The starting design is an antibody Fv set against a partly helical face of the bacterial CRISPR-associated endoribonuclease Cas2. All structures here are computed, and the binding outcomes are predictions drawn from them rather than measurements.

Target sequence: MWMLVMFDLPVDTDENRKAANDFRHDLLDFGFERCQYSVYLRFCEGREQADTWTRRVQAVLPPGGKVYCLYFTDKQYEGIVRFERRQRRKKVKNPDQYQLF

Starting design: VH: EVQLQESGPSLVKPSQTLSLTCSVTGDSITSDTWSWIRKFPGNKLEYMGYIKPLGNTNYHPSLKSRISITRDTSKNQYYLQLNSVTTEDTATYYCASDRLGVWGAGTTVTVSS VL: DIVLTQSPATLSVTPGDSVSLSCRASQSVDDYLHWYQQKSHESPRLLIKYASTLVSGIPSRFSGSGSGTDFTLSINSVETEDFGMYFCQQNKNVPYTFGGGTKLEIK

Co-folded model of the target and the binder:
């Protein structure tokens, strides 16, 4: 199962920019990887782990803005279509089960 | 149940550093954002800043040059340091949980020569 | 900084009256506005979060409404224990800010 965090945060003051940047670093420290600007992904072993990470993300939420948490099955994740410079890109892979031990 | 308690000196001389401790029970300080707020004579409240679960801080811009919020996770405590105090820093200082809106009882600090 | 303006500064009422306290923001805070009560020699107590969500354990005579810039705290049938200071607080933008307060006092 995959967890996606996407957000739109206020950046109109130095303090808001710091809060937004701190949130991005917190997601990286939680093991999320940046997919795009303001879009982050993390693999979760199941629903309970995804719920745990949702609570952890909630604990580090920045002021204001909107933060969405989306959840995908491994099948849905492998089905993601990517385009870069108007070209379809290689399919993404789920982690090997062996790497999780 | 989360409880917070402030501790520190009640009197500080001008130009010195004000140092306060917040002791937290009922939750880990790594599971929430924790803040310092002060109430001036005349009932004006000022949010001074916070420390996040992973240690990131953010401060009121008027205090940024002289404030520090730190923590000791092994003691479940977090701290306020305010440098170069003046009589205008005389206030009641509160620690608070950002997520729960629960505050400590407050500690009154007077800055006077 | 977002300025929160509370009115009136003082509201004198008899127990049993219903009252409304106003908080106005200098720019939109969406629904990131919270209401606190502070009685003499006590710490602030959170009453309402996110403009209208009643905090667990707070009497149902308290309610909140509004969004954007104009917010109201309502107390239906004021009780003697309700007298004290009321503050609004926004946490949409850093620095977080408080209103100047409304004193609810016995007439």
């Amino acid at each position: 199962m995959w967890m996606l965090v996407m957000f739109d945060l206020p950046v109109d003051t130095d303090e808001n920019r710091k809060a937004a940047n701190d949130f991005r670093h917190d997601l990286l420290d939680f093991g999320f990887e940046r997919c795009q600007y303001s879009v982050y992904l993390r693999f979760c072993e199941g629903r309970e782990q995804a719920d745990t990470w949702t609570r952890r993300v909630q604990a580090v939420l920045p002021p204001g803005g909107k933060v969405y948490c989306l959840y995908f099955t491994d099948k849905q994740y492998e089905g993601i279509v990517r385009f870069e410079r108007r070209q379809r890109r290689k399919k993404v892979k789920n982690p090997d089960q062996y790497q999780l031990f | 149940e989360v409880q917070l308690q402030e501790s520190g000196p009640s009197l500080v001389k001008p130009s010195q550093t004000l140092s306060l401790t917040c002791s937290v029970t009922g939750d880990s300080i790594t599971s929430d954002t924790w803040s310092w707020i002060r109430k001036f004579p005349g009932n004006k409240l000022e949010y001074m800043g916070y420390i996040k679960p992973l240690g990131n801080t953010n401060y009121h811009p008027s205090l940024k040059s002289r404030i520090s919020i730190t923590r000791d996770t092994s003691k479940n405590q977090y701290y306020l340091q305010l440098n170069s105090v003046t009589t205008e820093d005389t206030a009641t200082y509160y620690c608070a949980s950002d997520r729960l809106g629960v505050w400590g009882a407050g500690t009154t600090v007077t800055v006077s020569s | 900084d977002i300025v929160l303006t509370q009115s009136p500064a003082t509201l004198s009422v008899t127990p049993g009256d219903s009252v409304s306290l106003s908080c106005r923001a200098s720019q939109s805070v969406d629904d990131y506005l919270h209401w606190y009560q502070q009685k003499s020699h006590e710490s602030p107590r959170l009453l309402i979060k996110y403009a209208s969500t009643l905090v667990s354990g707070i009497p149902s005579r308290f309610s909140g409404s509004g969004s954007g810039t104009d917010f109201t705290l309502s107390i239906n049938s004021v009780e003697t224990e309700d007298f004290g200071m009321y503050f609004c607080q926004q946490n949409k933008n850093v620095p977080y800010t408080f209103g100047g307060g409304t004193k609810l006092e016995i007439k």

Numbering is sequential along each chain. Binder residues are labelled heavy or light, and unlabelled residues belong to the target.

In CDR-H2, heavy Lys52 and heavy Asn56 engage Asp26, while heavy Pro53 and heavy Leu54 cover Ala59, Val60 and Phe30. Heavy Asn58 and the framework residues heavy Pro61 and heavy Lys64 meet Glu15. The light chain lies along the Pro63–Gly65 loop and reaches Glu15 and Asn16. This is the first working design, the best so far against which each candidate is compared.

## Candidate 1

The substitutions are heavy Y50F, heavy Y59L and light N93R. The original contacts are faint: heavy Tyr50 with Ala19 and Pro63, heavy Tyr59 with Glu15, and light Asn93 with Pro10, Asp12 and Asn16.

Judged against the working design, the set confers diminished predicted binding. The variant cannot be placed reliably on the target, and the sparse original contacts do not explain why.

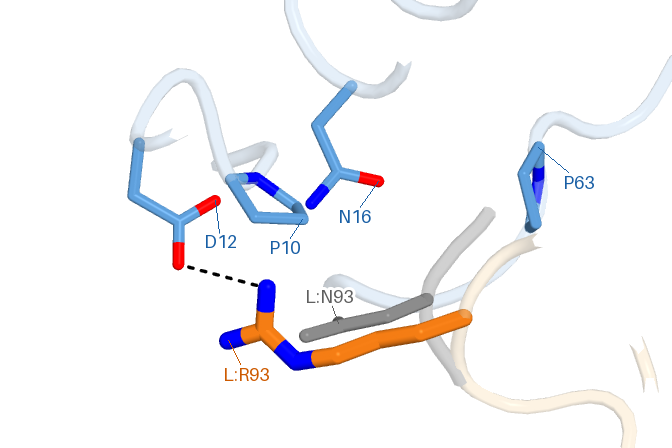
Light N93R is shown with Pro10, Asp12, Asn16 and Pro63, with the old side chain gray, the new one orange and target residues blue. Here and below, any dashes link polar atoms that lie close in one sampled model; the discussion ignores those that don't recur across predictions.

## Candidate 2

Heavy Y50N replaces the ring that grazes Ala19 and Pro63. Light Y32F alters a tyrosine that rests against Gly64 and hydrogen-bonds to the Gly65 backbone.

Binding-wise, the variant is predicted to be impaired, and its orientation is uncertain. Phenylalanine lacks the hydroxyl for a side-chain hydrogen bond, which may matter, although the smaller residue at heavy 50 could equally be responsible.

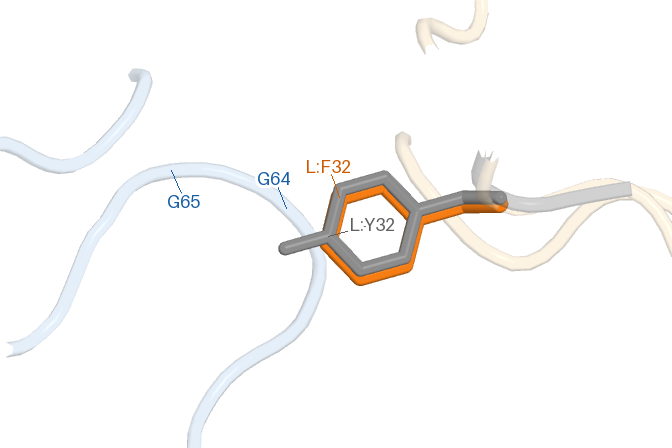
Light Y32F is overlaid on the earlier design's pose, beside Gly64 and Gly65.

## Candidate 3

Heavy L54Y, heavy T57A and light Y32H are combined. Heavy Leu54 lies against Asp26 and Phe30, the heavy Thr57 backbone hydrogen-bonds to Lys18, and light Tyr32 meets Gly64 and Gly65.

Per the model, the combination probably lowers affinity for the target. No dependable arrangement emerges. A rigid ring may fit poorly beside Phe30, or histidine may fall short of Gly65.

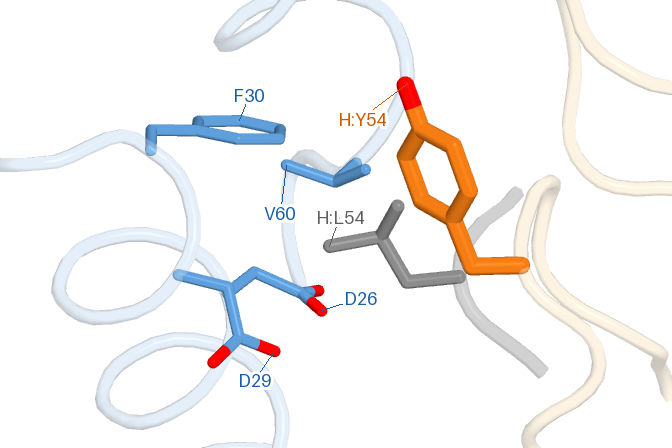
Heavy L54Y is shown with Asp26, Asp29, Phe30 and Val60.

## Candidate 4

Heavy T57G removes the side chain at the position bonded to Lys18. Light K92Q replaces a lysine in marginal contact with Pro10, Pro63 and Gly64.

What the pair produces is essentially unaltered predicted binding, and the working design stands. Heavy Gly57 keeps the Lys18 bond, as expected for an interaction made by the backbone. Light Gln92 also brushes Asn16 and Gly65 but remains peripheral.

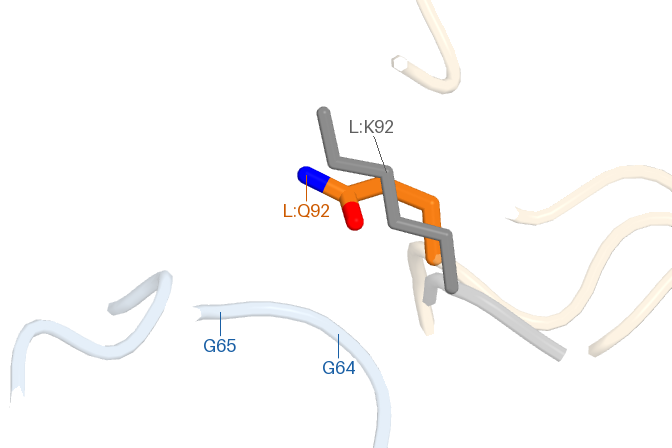
Light K92Q is shown with Gly64 and Gly65.

## Candidate 5

This candidate carries heavy S31R, heavy N56Y and light Y32Q. Heavy Ser31 skims Ala59, heavy Asn56 contacts Asp22 and hydrogen-bonds to Asp26, and light Tyr32 lies on the Gly64–Gly65 loop.

The predicted effect on binding is negative, and the complex is poorly defined. Hydrogen-bonding residues change on both chains, so either could contribute. Every replacement of light Tyr32 has accompanied a decline, though never in isolation.

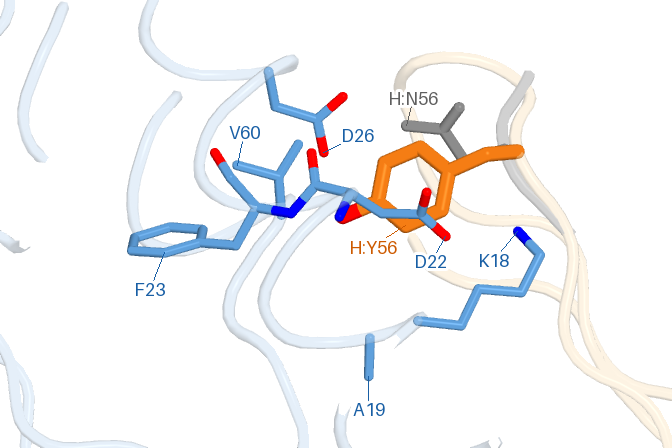
Heavy N56Y is overlaid on the earlier design's pose, with Lys18, Ala19, Asp22, Phe23, Asp26 and Val60.

## Candidate 6

Heavy T33I changes a threonine that just reaches Ala59. Heavy N56R changes the asparagine facing Asp22 and Asp26.

Judged against the working design, the pair confers greatly improved predicted binding, and both substitutions are carried forward. Heavy Arg56 lies against Asp22 and His25 and forms salt bridges with Asp26 and Asp29. These aspartates line one side of a helix, a natural site for a long, positively charged side chain. Heavy Ile33 only grazes Ala59 and Leu61, so arginine is the likelier contributor, although it is not tested alone.

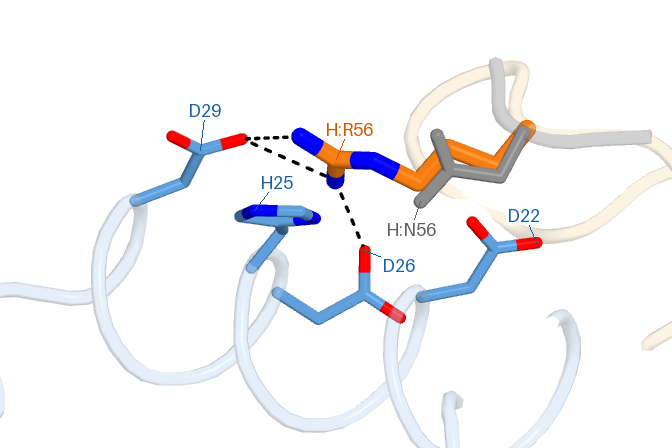
Heavy N56R is shown with Asp22, His25, Asp26 and Asp29.

## Candidate 7

Heavy R56T replaces the arginine paired with Asp26 and Asp29. Light Y96F removes the hydroxyl from a ring resting on Pro63.

Binding-wise, the variant is predicted to be severely impaired, with no trustworthy placement. Threonine is short and neutral, so lost salt bridges are a more plausible cause than the conservative light-chain change.

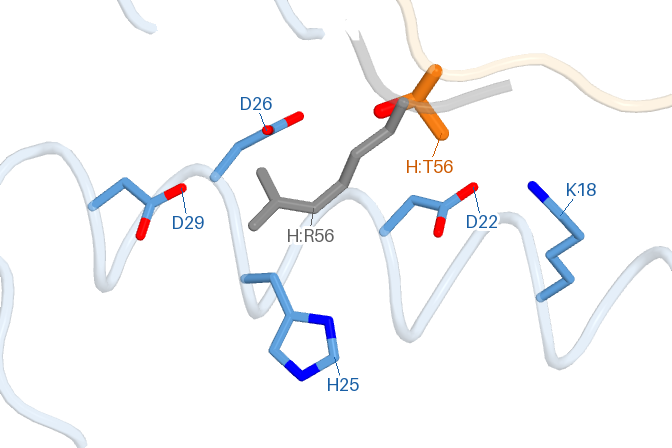
Heavy R56T is shown with Lys18, Asp22, His25, Asp26 and Asp29.

## Candidate 8

Heavy P53G removes the proline covering Ala59 and Val60, and heavy R56Y puts an aromatic ring in place of the salt-bridging arginine.

Per the model, the pair probably lowers affinity sharply, leaving the binding mode unresolved. Tyrosine offers length but no positive charge for the aspartates. Glycine may also loosen CDR-H2 while giving up nonpolar surface.

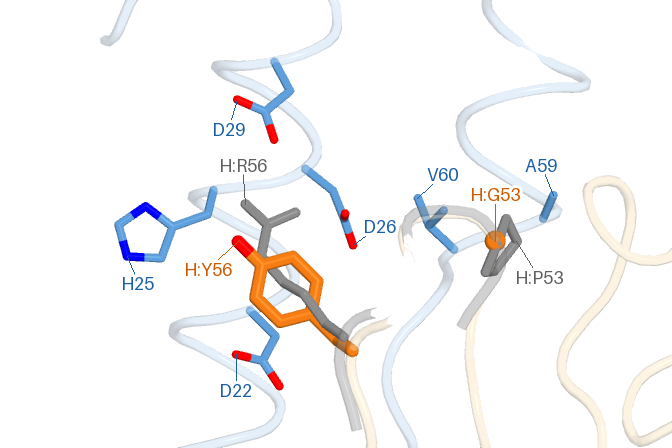
Heavy R56Y and heavy P53G are shown with Asp22, His25, Asp26, Asp29, Ala59 and Val60.

## Candidate 9

The substitutions are heavy N58G and light Y96D. Heavy Asn58 hydrogen-bonds to the Glu15 backbone, and light Tyr96 sits against Pro63.

What they produce is weaker predicted binding. Neither new residue holds a stable contact, although heavy Ile33 settles against Ala59. A short, charged aspartate is probably a poor partner for the nonpolar Pro63 ring, and glycine may add unhelpful flexibility.

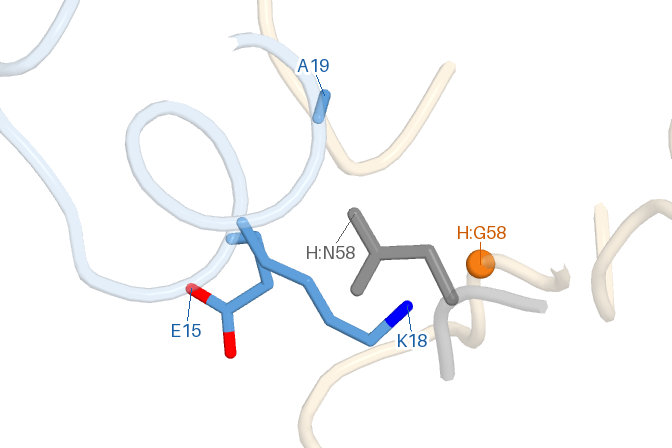
Heavy N58G is shown with Glu15, Lys18 and Ala19.

## Candidate 10

Heavy P53L changes the proline over Ala59 and Val60, while heavy N58T changes the asparagine bonded to Glu15.

The predicted effect on binding is about neutral, and neither is retained. Heavy Leu53 contacts Phe30, Ala59 and the target's own Arg56, and makes a backbone-to-backbone hydrogen bond with Ala59, which heavy Ile33 also meets more closely. Heavy Thr58 loses the Glu15 bond and only brushes Lys18 and Asp22. Gains and losses may cancel, or both positions may be tolerant.

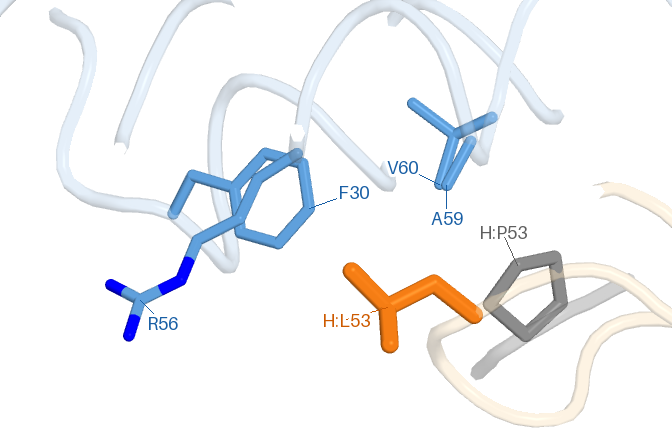
Heavy P53L is shown with the target's Phe30, Arg56, Ala59 and Val60.

## Candidate 11

Heavy I33T, K52T and L54I are combined. Heavy Ile33 grazes Ala59 and Leu61. Heavy Lys52 forms a salt bridge with Asp26 and lies against Val60, hydrogen-bonding to its backbone. Heavy Leu54 contacts Asp26, Asp29 and Phe30.

Judged against the working design, the set confers greatly diminished predicted binding, without a credible docked position. Isoleucine branches close to the backbone and may fit poorly beside Phe30, but the three effects cannot be separated.

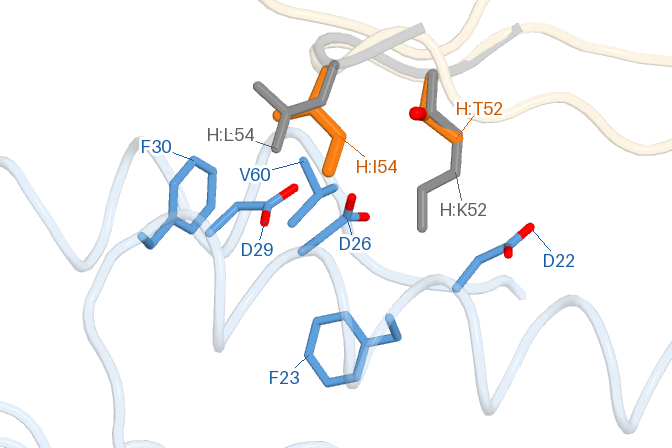
Heavy L54I and heavy K52T are overlaid on the earlier design's pose, with Asp22, Phe23, Asp26, Asp29, Phe30 and Val60.

## Candidate 12

Heavy L54M replaces the leucine against Asp26, Asp29 and Phe30. Light P95N replaces a CDR-L3 proline with no persistent target contact.

Binding-wise, the variant is predicted to be improved, and it becomes the working design. Heavy Met54 keeps contact with Asp29 and Phe30, while light Asn95 hydrogen-bonds to Thr13, Glu15 and Asn16. Closer contacts also appear between heavy Asn58 and Glu15, light Asn93 and Pro10, and light Val94 and Asn16. An amide that both donates and accepts hydrogen bonds plausibly suits this polar patch, though methionine may share the credit.

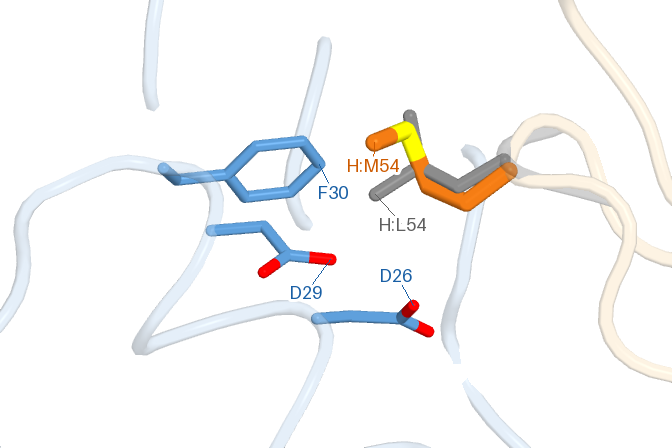
Heavy L54M is shown with Asp26, Asp29 and Phe30.

## Candidate 13

This candidate carries heavy D32N, heavy R99T and light N91S. Heavy Asp32 skims Ala59, heavy Arg99 in CDR-H3 hydrogen-bonds to the Gln58 backbone, and light Asn91 rests on Pro63.

Per the model, the set probably lowers affinity. Heavy Asn32 stays marginal, heavy Thr99 makes no lasting contact, and light Ser91 trades Pro63 for a backbone-to-backbone bond with Gly64. Light Asn93 also loses Pro10, and light Asn95 loses its bonds to Thr13 and Asn16. The shorter side chains at heavy 99 and light 91 may let the interface shift.

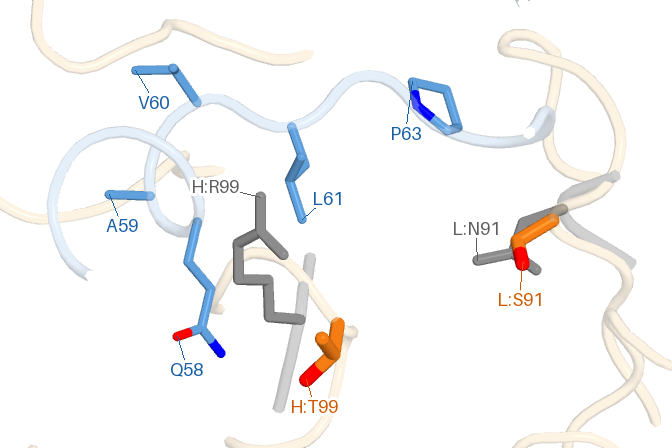
Light N91S and heavy R99T are shown with Gln58, Ala59, Val60, Leu61 and Pro63.

## Candidate 14

Heavy D32N and heavy K52T are joined by light Y96I. Heavy Asp32 lightly meets Ala59, heavy Lys52 engages Asp26 and Val60, and light Tyr96 covers Pro63.

What the set produces is tighter predicted binding, and all three are carried forward. Heavy Asn32 still skims Ala59, heavy Thr52 has no consistent contact, and light Ile96 keeps Pro63. Heavy Tyr50 closes on Pro63, while heavy Met54 and heavy Arg56 move against Asp26, the arginine leaving His25. Smaller side chains may allow their neighbours to fit more closely. The lysine's salt bridge appears dispensable here, and neither heavy D32N nor heavy K52T is harmful in every setting.

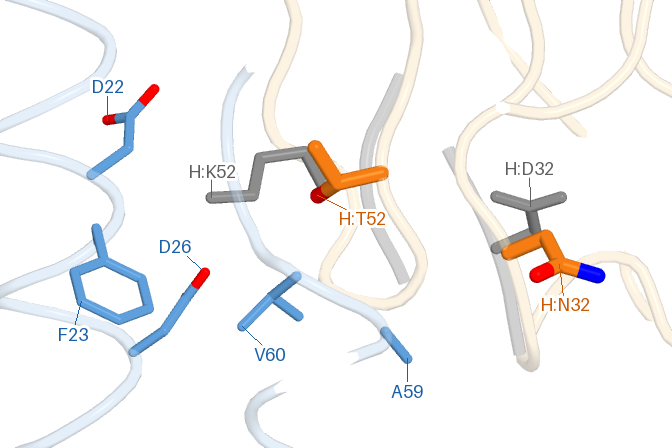
Heavy K52T and heavy D32N are shown with Asp22, Phe23, Asp26, Ala59 and Val60.

## Candidate 15

Heavy R56L replaces the arginine spanning Asp22, Asp26 and Asp29. Light N95P restores proline in place of the asparagine bonded to Thr13, Glu15 and Asn16.

The predicted effect on binding is strongly negative, and no convincing complex forms. Neither new side chain can make salt bridges or hydrogen bonds, so both polar anchors are presumably lost.

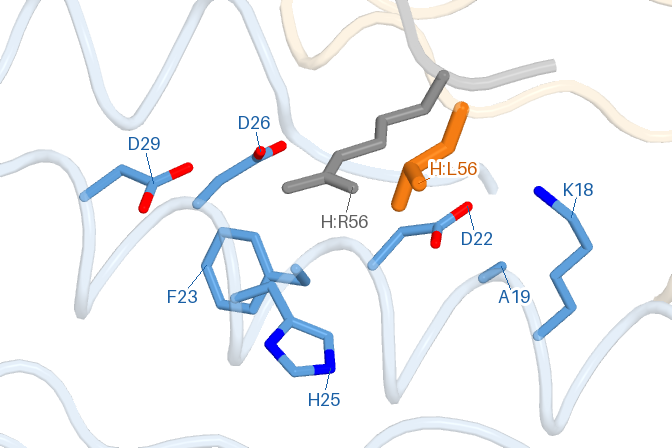
Heavy R56L is overlaid on the earlier design's pose, with Lys18, Ala19, Asp22, Phe23, His25, Asp26 and Asp29.

## Candidate 16

Heavy Y50P replaces the tyrosine now against Pro63, and light N95F replaces the asparagine facing Thr13, Glu15 and Asn16.

Judged against the working design, the pair confers greatly diminished predicted binding, with the placement again uncertain. Phenylalanine cannot reproduce the amide's hydrogen bonds, and proline may distort the start of CDR-H2.

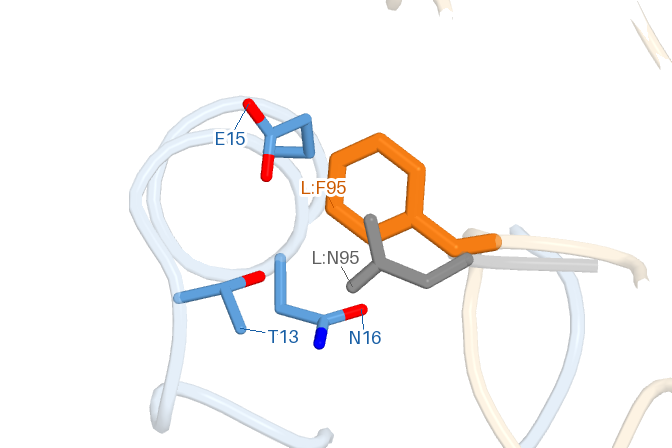
Light N95F is overlaid on the earlier design's pose, with Thr13, Glu15 and Asn16.

## Final design and target preferences

The best design overall is candidate 14: VH: EVQLQESGPSLVKPSQTLSLTCSVTGDSITSNIWSWIRKFPGNKLEYMGYITPMGRTNYHPSLKSRISITRDTSKNQYYLQLNSVTTEDTATYYCASDRLGVWGAGTTVTVSS VL: DIVLTQSPATLSVTPGDSVSLSCRASQSVDDYLHWYQQKSHESPRLLIKYASTLVSGIPSRFSGSGSGTDFTLSINSVETEDFGMYFCQQNKNVNITFGGGTKLEIK

It carries heavy D32N, T33I, K52T, L54M and N56R, with light P95N and Y96I. It is predicted to bind far better than the starting design, with moderate confidence in the modelled interface.

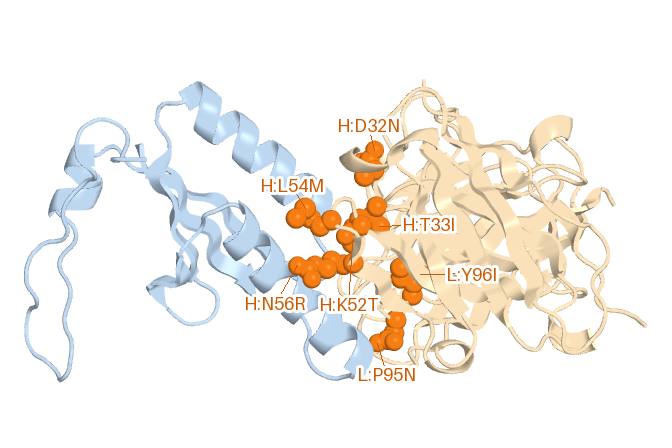
The final complex is shown with the target pale blue, the binder pale orange and side chains that differ from the start as orange spheres.

Because substitutions come in groups, each preference is an inference. The predictions most clearly favor arginine at heavy 56, facing Asp22, Asp26 and Asp29. They also favor a small hydrogen-bonding residue, asparagine, at light 95 for Thr13, Glu15 and Asn16.

Between these anchors, the predictions favor nonpolar contact: methionine at heavy 54 against Phe30, proline or possibly leucine at heavy 53 against Ala59, and heavy Tyr50, light Val94 and light Ile96 around Pro63. They support keeping light Tyr32 at Gly64 and Gly65, and perhaps light Asn91 and heavy Arg99. Heavy 57 binds through its backbone and tolerates glycine, and heavy 52 need not be charged.

The changes to avoid, on these predictions, are neutral residues at heavy 56, nonpolar ones at light 95, aspartate at light 96, tyrosine or isoleucine at heavy 54, and replacement of heavy Tyr50 or light Tyr32.